Designing a minibinder against an ANTAR domain protein

The target is an ANTAR domain-containing protein from Alphaproteobacteria.

Target sequence: MTSPLSQQLARLSVVLACEPDIEGAKLLRHLQRTRADVRHVWPVPASLGENADLVLVEYSRGLSGKFAWVPGEASAALVILVPQAGQFHLEELRKGLPDAVLHRPYQPHAIDAALMLALDHFSYGKRQRLRIARLDENIKALRDIEKAKHFIMIRKSLGENEAYRVLRDMAMERRVTIAELAAKLVDSSDVLT

Starting binder sequence: DEDEKFIEAYIKLYELFKKSKDKKKKKFVIFVKEFEEPYKSVDFDDEDSMKKMLEELQKKYNK

Predicted starting complex, target first:
Amino acid sequence: MTSPLSQQLARLSVVLACEPDIEGAKLLRHLQRTRADVRHVWPVPASLGENADLVLVEYSRGLSGKFAWVPGEASAALVILVPQAGQFHLEELRKGLPDAVLHRPYQPHAIDAALMLALDHFSYGKRQRLRIARLDENIKALRDIEKAKHFIMIRKSLGENEAYRVLRDMAMERRVTIAELAAKLVDSSDVLT
Amino acid sequence: DEDEKFIEAYIKLYELFKKSKDKKKKKFVIFVKEFEEPYKSVDFDDEDSMKKMLEELQKKYNK
């Protein structure tokens, strides 16, 4: 009855930016049946995708400059609706960095495939970017802690273990993590030197 | 069927929007939840009824 895709879509904010011709209206009806929160806009606005989970947008020259996000850091899953052959440039399409494309005519199974691929591709990419960002934060924290320890070792003529305990105690007093305190000490040292 | 009625009503709504003589209102914005019920009861062959629907759907986005 209700597919896993339809259940997923029903919780999403969707923006459709296509001309409402007969094919566009078919696409809109398909999306409406998923019970997603759908907003249809035309023509394509200057800052598309703000506060959306999924964007379906008709290809146009310069489309990559109309998104609310920095290229490569999309905040929504993106499907580009591709016109009939000979009316688009592959390099311009690629610059949009879509998670999927959808060609006319919009058949129901093709719509579902594009939506599934776009949502999955976006979710996987976002999850990997967050994982990488967390690892980068951890590496920076370790480096900041080492720098802070060395600073304390020199300033107080302490061994490494004693300097770490000083750093830990200072963090407890200030109710911050050791990493947060170390970052502040490194930033202050850089400014003063 | 219901799909055909939905599609026909939506296309007619857009055609009326395009025919608008108020060029300052050239943004077509529909929140589909606001369209979901009115299309079932409107006579889409009655242009006055369709114009009223368009005006209501566009009200906060056509200033």
């Amino acid at each position: 009855m209700t597919s896993p895709l339809s259940q997923q879509l029903a919780r999403l904010s969707v923006v459709l930016a296509c001309e409402p011709d007969i094919e566009g209206a078919k696409l809109l009806r398909h999306l409406q049946r998923t019970r997603a929160d759908v907003r249809h806009v035309w023509p394509v606005p200057a800052s598309l995708g703000e506060n959306a989970d999924l964007v379906l947008v008709e290809y146009s020259r310069g489309l990559s400059g109309k998104f609310a996000w920095v290229p490569g850091e999309a905040s929504a899953a993106l499907v580009i609706l591709v016109p009939q052959a000979g009316q688009f440039h592959l390099e311009e399409l690629r610059k949009g960095l879509p998670d999927a494309v959808l060609h006319r005519p919009y058949q129901p199974h093709a719509i579902d495939a594009a939506l599934m691929l776009a949502l999955d591709h976006f979710s996987y990419g976002k999850r990997q970017r967050l994982r990488i960002a967390r690892l980068d934060e951890n590496i920076k924290a370790l480096r900041d802690i080492e720098k802070a320890k060395h600073f304390i070792m020199i300033r107080k003529s302490l061994g490494e273990n004693e300097a770490y305990r000083v750093l830990r105690d200072m963090a407890m007093e200030r109710r911050v993590t050791i990493a947060e305190l170390a970052a502040k000490l490194v930033d202050s040292s850089d400014v003063l030197t | 069927d219901e799909d055909e009625k939905f599609i026909e009503a939506y296309i007619k709504l857009y055609e009326l929007f395009k025919k608008s003589k108020d060029k300052k209102k050239k943004k077509f914005v529909i929140f589909v939840k606001e369209f979901e019920e009115p299309y079932k009861s409107v006579d889409f062959d009655d242009e006055d009824s369709m114009k009223k629907m368009l005006e209501e759907l566009q009200k906060k986005y056509n200033k």

All structures and changes in binding described here are computed predictions, not measurements.

Trial 1. What does F6M/K26R/F28W/F31Y do to the starting design, the first baseline?

Prediction: It is predicted to diminish binding greatly. In the baseline, the binder's helical F6 rests against target L28 and R29, strand residues F28 and F31 meet target P20 and R39 respectively, and loop residue K26 is peripheral. The variant cannot be placed reliably on the target. Reshaping three aromatic contacts at once may spoil the fit, but no single edit can be blamed.

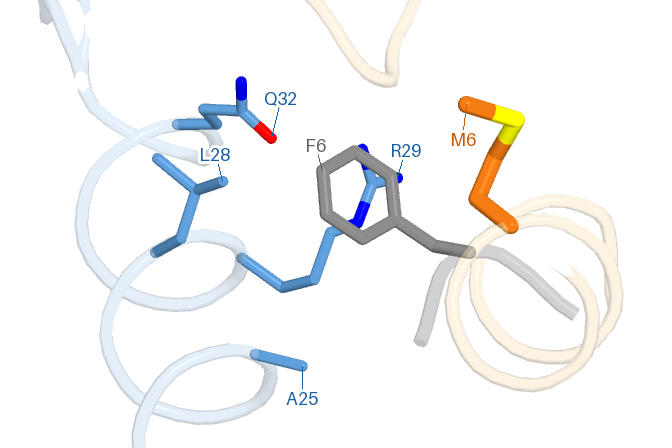
F6M is shown near target A25, L28, R29 and Q32, with the old side chain gray, the new one orange and target residues blue. In every panel, a dashed line is a polar contact in that particular model; a bond that most other predictions lack is treated as absent in the text.

Trial 2. How does Y10F/K33R compare with the baseline?

Prediction: Predicted affinity falls sharply, and no dependable bound structure emerges. Binder Y10, on the first helix, nestles among target P20, A25, L28 and H40 and hydrogen-bonds to H40, whereas binder K33 only grazes the target. Phenylalanine keeps the ring but lacks the hydroxyl, so losing that bond is a plausible cause, though K33R is not ruled out.

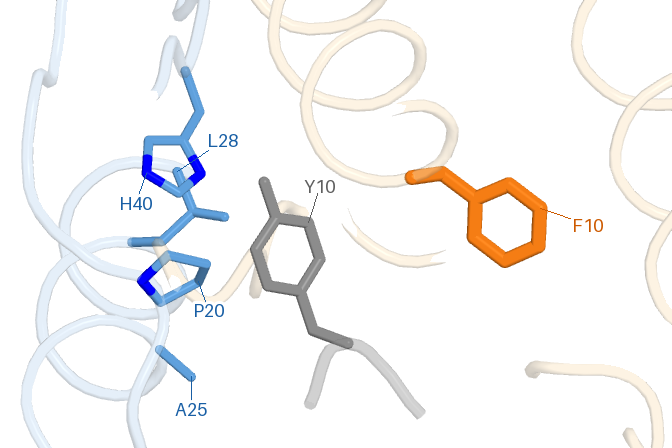
Y10F is shown with target P20, A25, L28 and H40.

Trial 3. What is the effect of I7V/K23P?

Prediction: The predicted effect is positive, and both edits enter the baseline. On the binder's first helix, the smaller V7 touches target A25 and K26 just as isoleucine does. Binder position 23 makes no lasting target contact before or after, although proline might stiffen its loop. Binder Y39 loses its hydrogen bond to target R29, so the contacts do not explain the gain.

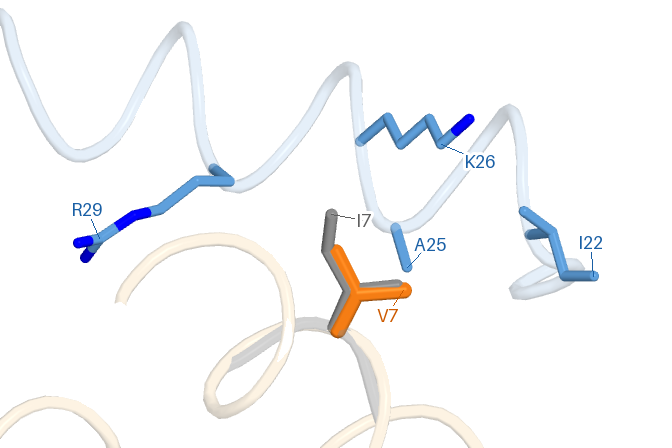
I7V is shown with target I22, A25, K26 and R29.

Trial 4. How does the baseline respond to D3E/I30T/F31Q/Y39S?

Prediction: The variant is a far poorer predicted binder, with no trustworthy placement. Beforehand, binder D3 forms salt bridges with target R29 and R33, binder I30 pairs backbones with target H40, and binder F31 leans on target R39; binder Y39 is marginal. A longer acid could misalign the salt bridges, and a more polar strand could pack less well.

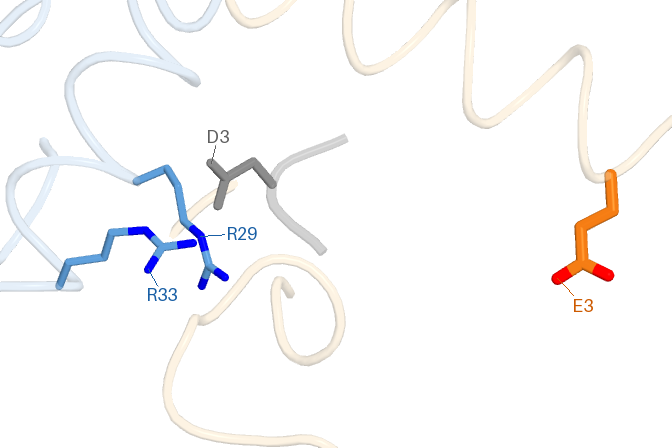
D3E is shown with target R29 and R33.

Trial 5. What follows from E2D/Y10P/I11V/V32A?

Prediction: The predicted effect is strongly negative, and the new contacts are uncertain. Proline removes binder Y10's ring and its bond to target H40, and probably distorts the helix. Alanine shortens binder V32, which fits against target L28, Q32 and V38. Either could matter more than the conservative edits at binder positions 2 and 11.

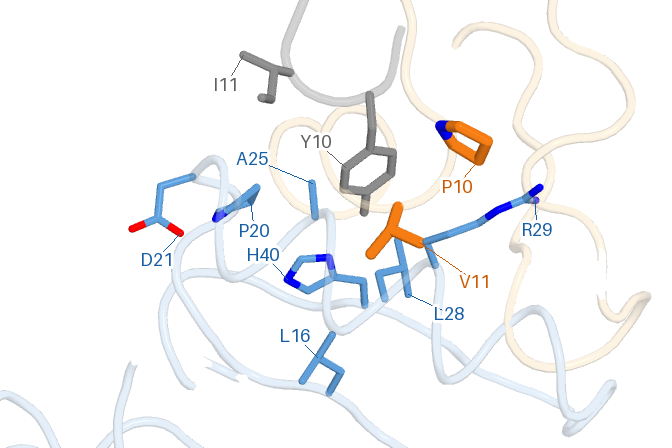
Y10P/I11V is shown with target P20, D21, A25, L28 and H40.

Trial 6. How does I11V/K27Q/I30V/F44I fare?

Prediction: It is predicted to boost binding, and all four edits are carried forward. In a binder loop, Q27 hydrogen-bonds to the backbone of target P43, which lysine only brushes. Binder V11 touches target D21 as well as I22, binder V30 keeps the backbone bond to target H40, and binder position 44 stays off the interface.

Along the binder's first helix, V7 gains contact with target I22, Y10 reaches target P20 and Y14 hydrogen-bonds to target W42, while F6 loses touch with target Q32. The helix may be seated better, but the credit belongs to the set.

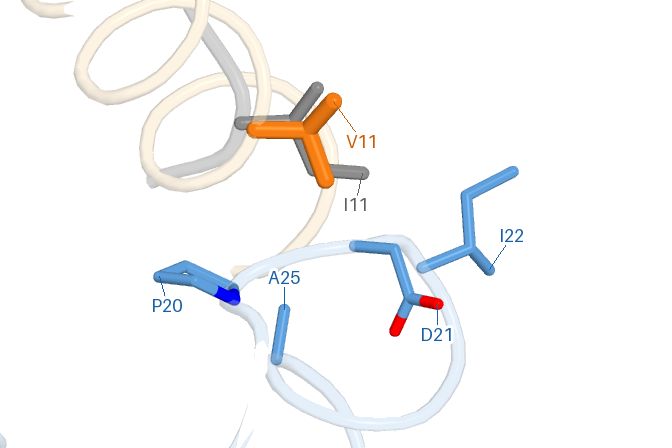
I11V is shown with target P20, D21, I22 and A25.

Trial 7. What does F28M/F31T/K33H/E36A do?

Prediction: Predicted affinity is about unchanged, so the baseline stays. Binder M28 keeps the backbone bond to target W42 but leaves P20, and binder T31 gives up target R39. Binder H33 gains a hydrogen bond to the backbone of target A36, while binder A36 touches target Q32 without glutamate's hydrogen bond. These and a few shifts elsewhere may cancel out.

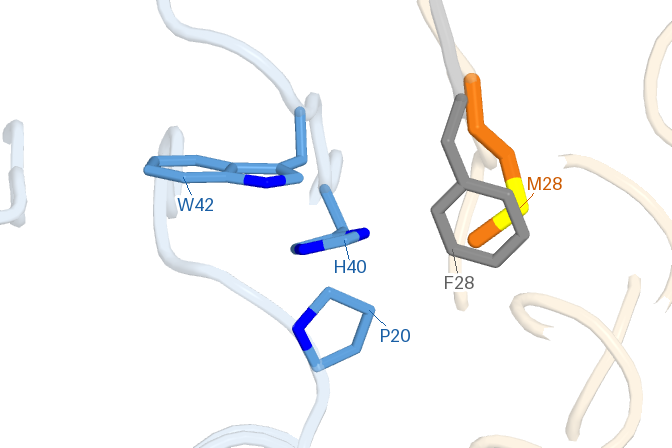
F28M is shown with target P20, H40 and W42.

Trial 8. Where does Y10L/F28V stand against the baseline?

Prediction: It is a much poorer predicted binder, and its position on the target is unresolved. Leucine cannot reproduce binder Y10's flat ring or hydrogen bond to target H40, and valine has less reach than binder F28 toward target P20. Since trial 7 tolerates losing the F28 ring, Y10L is the likelier cause.

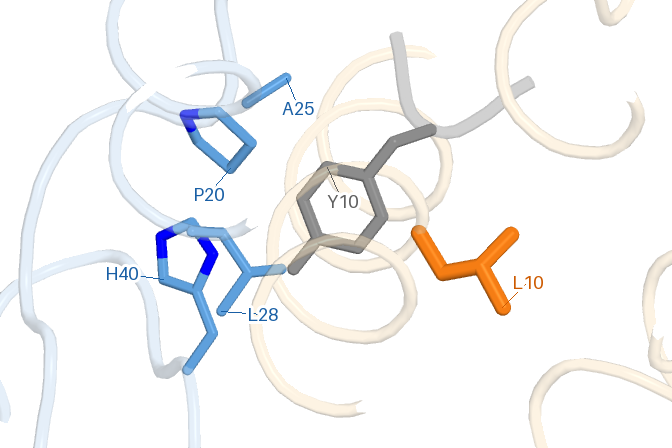
Y10L is shown with target P20, A25, L28 and H40.

Trial 9. What happens with E2R/Y10K/V11L/F31M?

Prediction: Predicted affinity falls steeply, leaving no reliable complex. Lysine brings a charge to the largely nonpolar site that binder Y10 fills, and binder R2 may repel nearby target R29. The other edits alter side chains facing target D21, I22 and R39, so the cause may be shared.

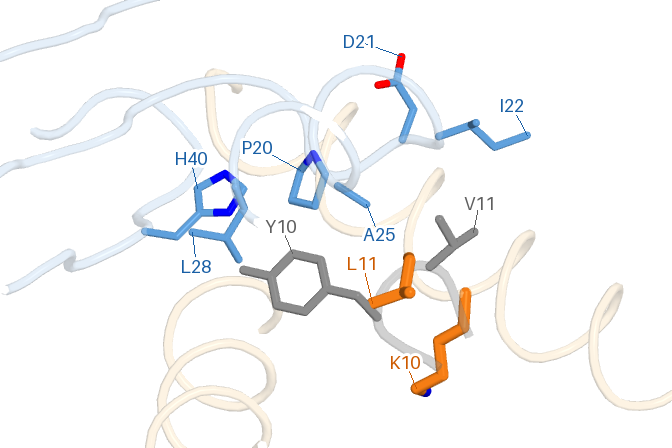
Y10K/V11L is shown with target P20, D21, I22, A25, L28 and H40.

Trial 10. How does F6E/F31D affect the design?

Prediction: The pair is predicted to diminish binding severely. Both new acids form salt bridges, binder E6 with target R29 and binder D31 with target R39, where phenylalanines previously lie against those arginines. However, binder position 6 loses its hydrophobic contact with target L28. Charge pairs, which compete with water, may not repay the lost packing.

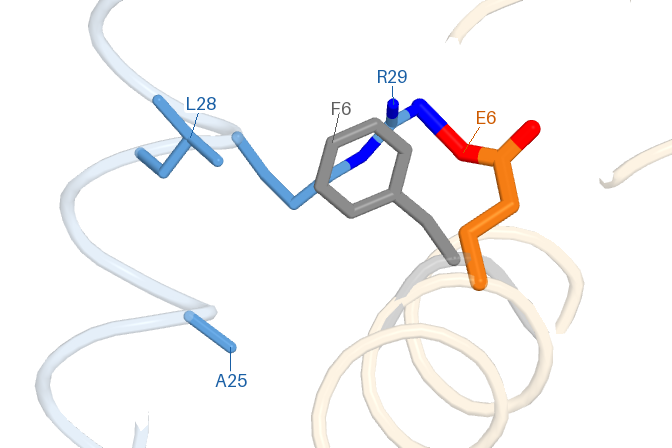
F6E is shown with target A25, L28 and R29.

Trial 11. What comes of Q27Y/F28Y/F31M/E36L?

Prediction: The predicted effect is roughly neutral, and the edits are not kept. Binder Y27 trades a hydrogen bond for packing against target P43 and P45, and binder L36 makes a similar trade at target Q32. Binder Y28 and M31 preserve the contacts with target P20, W42 and R39. These positions seem to accept more than one chemistry.

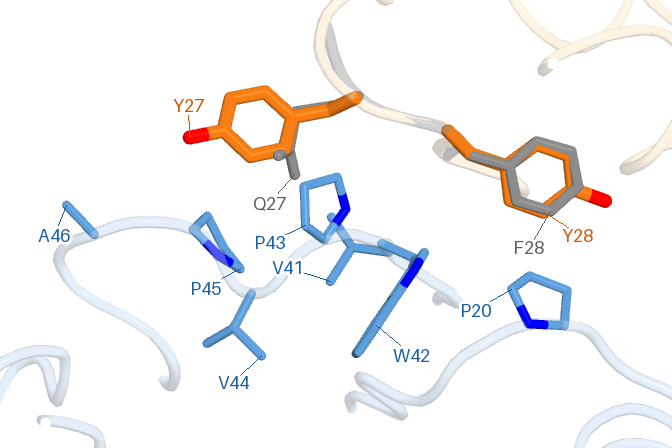
Q27Y/F28Y is shown with target P20, W42, P43 and P45.

Trial 12. How does V11I/V30F compare?

Prediction: Predicted affinity falls. Binder I11 still meets target D21 and I22, and binder F30 retains the backbone bond to target H40, but binder V7 loses contact with target I22. The extra bulk may nudge the helix out of place, though either edit could be responsible.

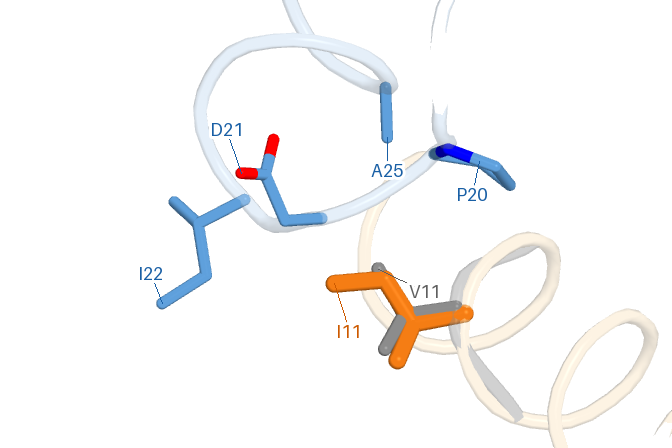
V11I is shown with target P20, D21, I22 and A25.

Trial 13. What is the result of F31D/Y39L/S41D/D48E?

Prediction: Predicted binding stays about level, and the baseline is retained. Binder D31 swaps packing for a salt bridge with target R39, binder L39 loses the baseline tyrosine's hydrogen bond to target R29, and binder positions 41 and 48 remain outside the interface. Elsewhere, binder E2 pairs with target R29 and binder Y61 engages target R39, while binder Y14 loses its bond to target W42. Tolerance of F31D here suggests that F6E drives the loss in trial 10.

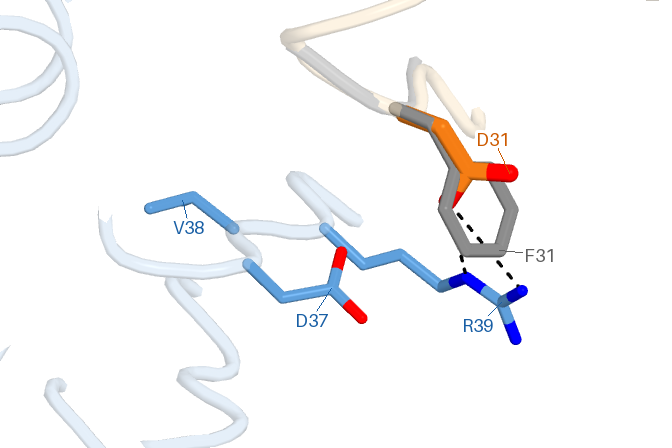
F31D is shown with target D37, V38 and R39.

Trial 14. How does F6K/K26L/F28I/E36Y fare?

Prediction: The predicted effect is heavily negative, with no clear binding arrangement. Lysine in place of binder F6 removes a ring from target L28 and puts positive charge beside target R29, a plausible double penalty. Replacing binder F28, next to target P20, and binder E36, which bonds to target Q32, may also contribute.

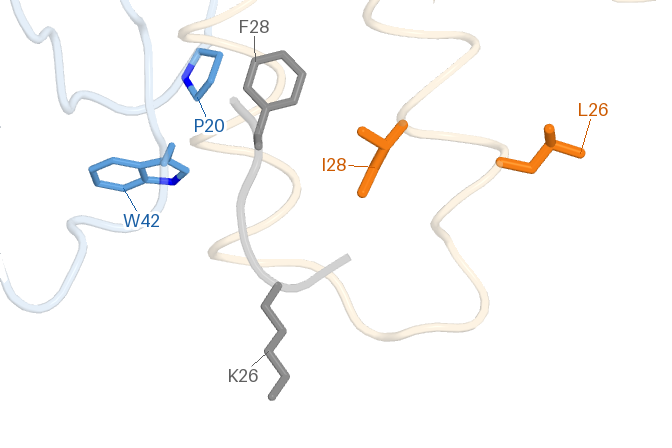
K26L/F28I is shown with target P20 and W42.

Trial 15. What does F28S/V29E/F31Y/V32L do?

Prediction: It gives a poorer predicted binder. Binder S28 holds the backbone bond to target W42 but no longer reaches P20, while binder E29 adds a salt bridge to target R39. Binder Y31 and L32 keep their predecessors' contacts, and binder Y10 slips away from target A25. Trial 7 tolerates the same losses at target P20 and A25, so the contacts leave this decline largely unexplained.

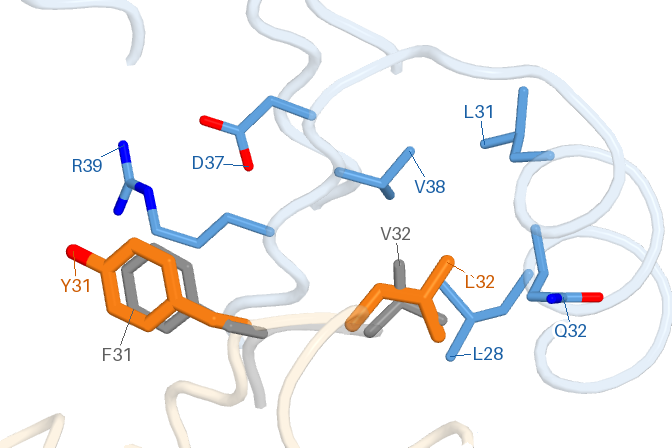
F31Y/V32L is shown with target L28, Q32, V38 and R39.

Trial 16. What is the effect of E2T/Y10L/K26E/F31W?

Prediction: The set is predicted to diminish binding greatly, and the bound structure is uncertain. Binder E2 and K26 only skim the target in the baseline, and tryptophan enlarges the ring facing target R39. Losing binder Y10's packing and its bond to target H40 is the likeliest explanation, as in trial 8.

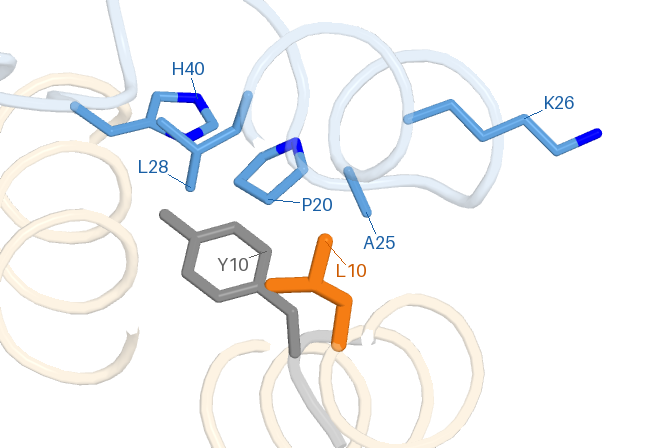
Y10L is shown with target P20, A25, K26, L28 and H40.

The best design overall comes from trial 6. It carries I7V/I11V/K23P/K27Q/I30V/F44I, is a better predicted binder than the start, and has a confidently modelled interface.

Final binder sequence: DEDEKFVEAYVKLYELFKKSKDPKKKQFVVFVKEFEEPYKSVDIDDEDSMKKMLEELQKKYNK

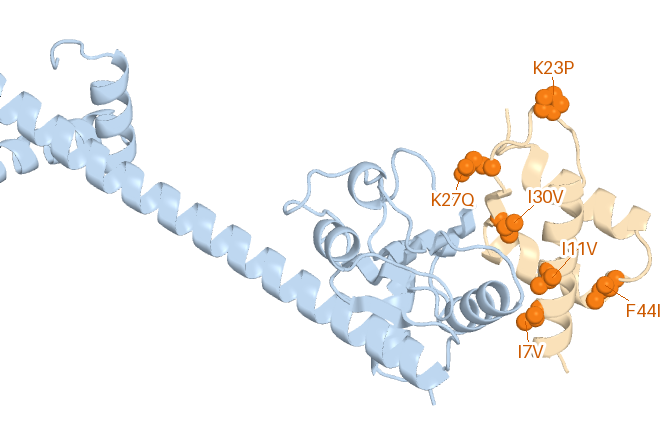
The final complex is shown with the target pale blue, the binder pale orange and side chains that differ from the start as orange spheres.

The predictions favor a binder whose first helix presents two aromatic anchors: F6 against target L28 and R29, and Y10 among target P20, A25 and L28 with a hydrogen bond to H40. Every variant replacing either is a far poorer predicted binder, although each carries other edits too. On the same helix, the best design pairs acidic D3 with target R29 and R33, sets compact valines at 7 and 11 beside target I22, and bonds Y14 to target W42.

Binder positions 28, 30 and 32 form backbone bonds with target W42, H40 and V38. The favored designs have a sizeable, mostly nonpolar side chain at 28 and small branched ones at 29, 30 and 32, while binder positions 27, 31 and 36 appear more permissive. The predictions argue against charge at binder position 6, replacing the tyrosine at 10, enlarging 11 and 30 together, and counting on new salt bridges to make up for a lost hydrophobic anchor.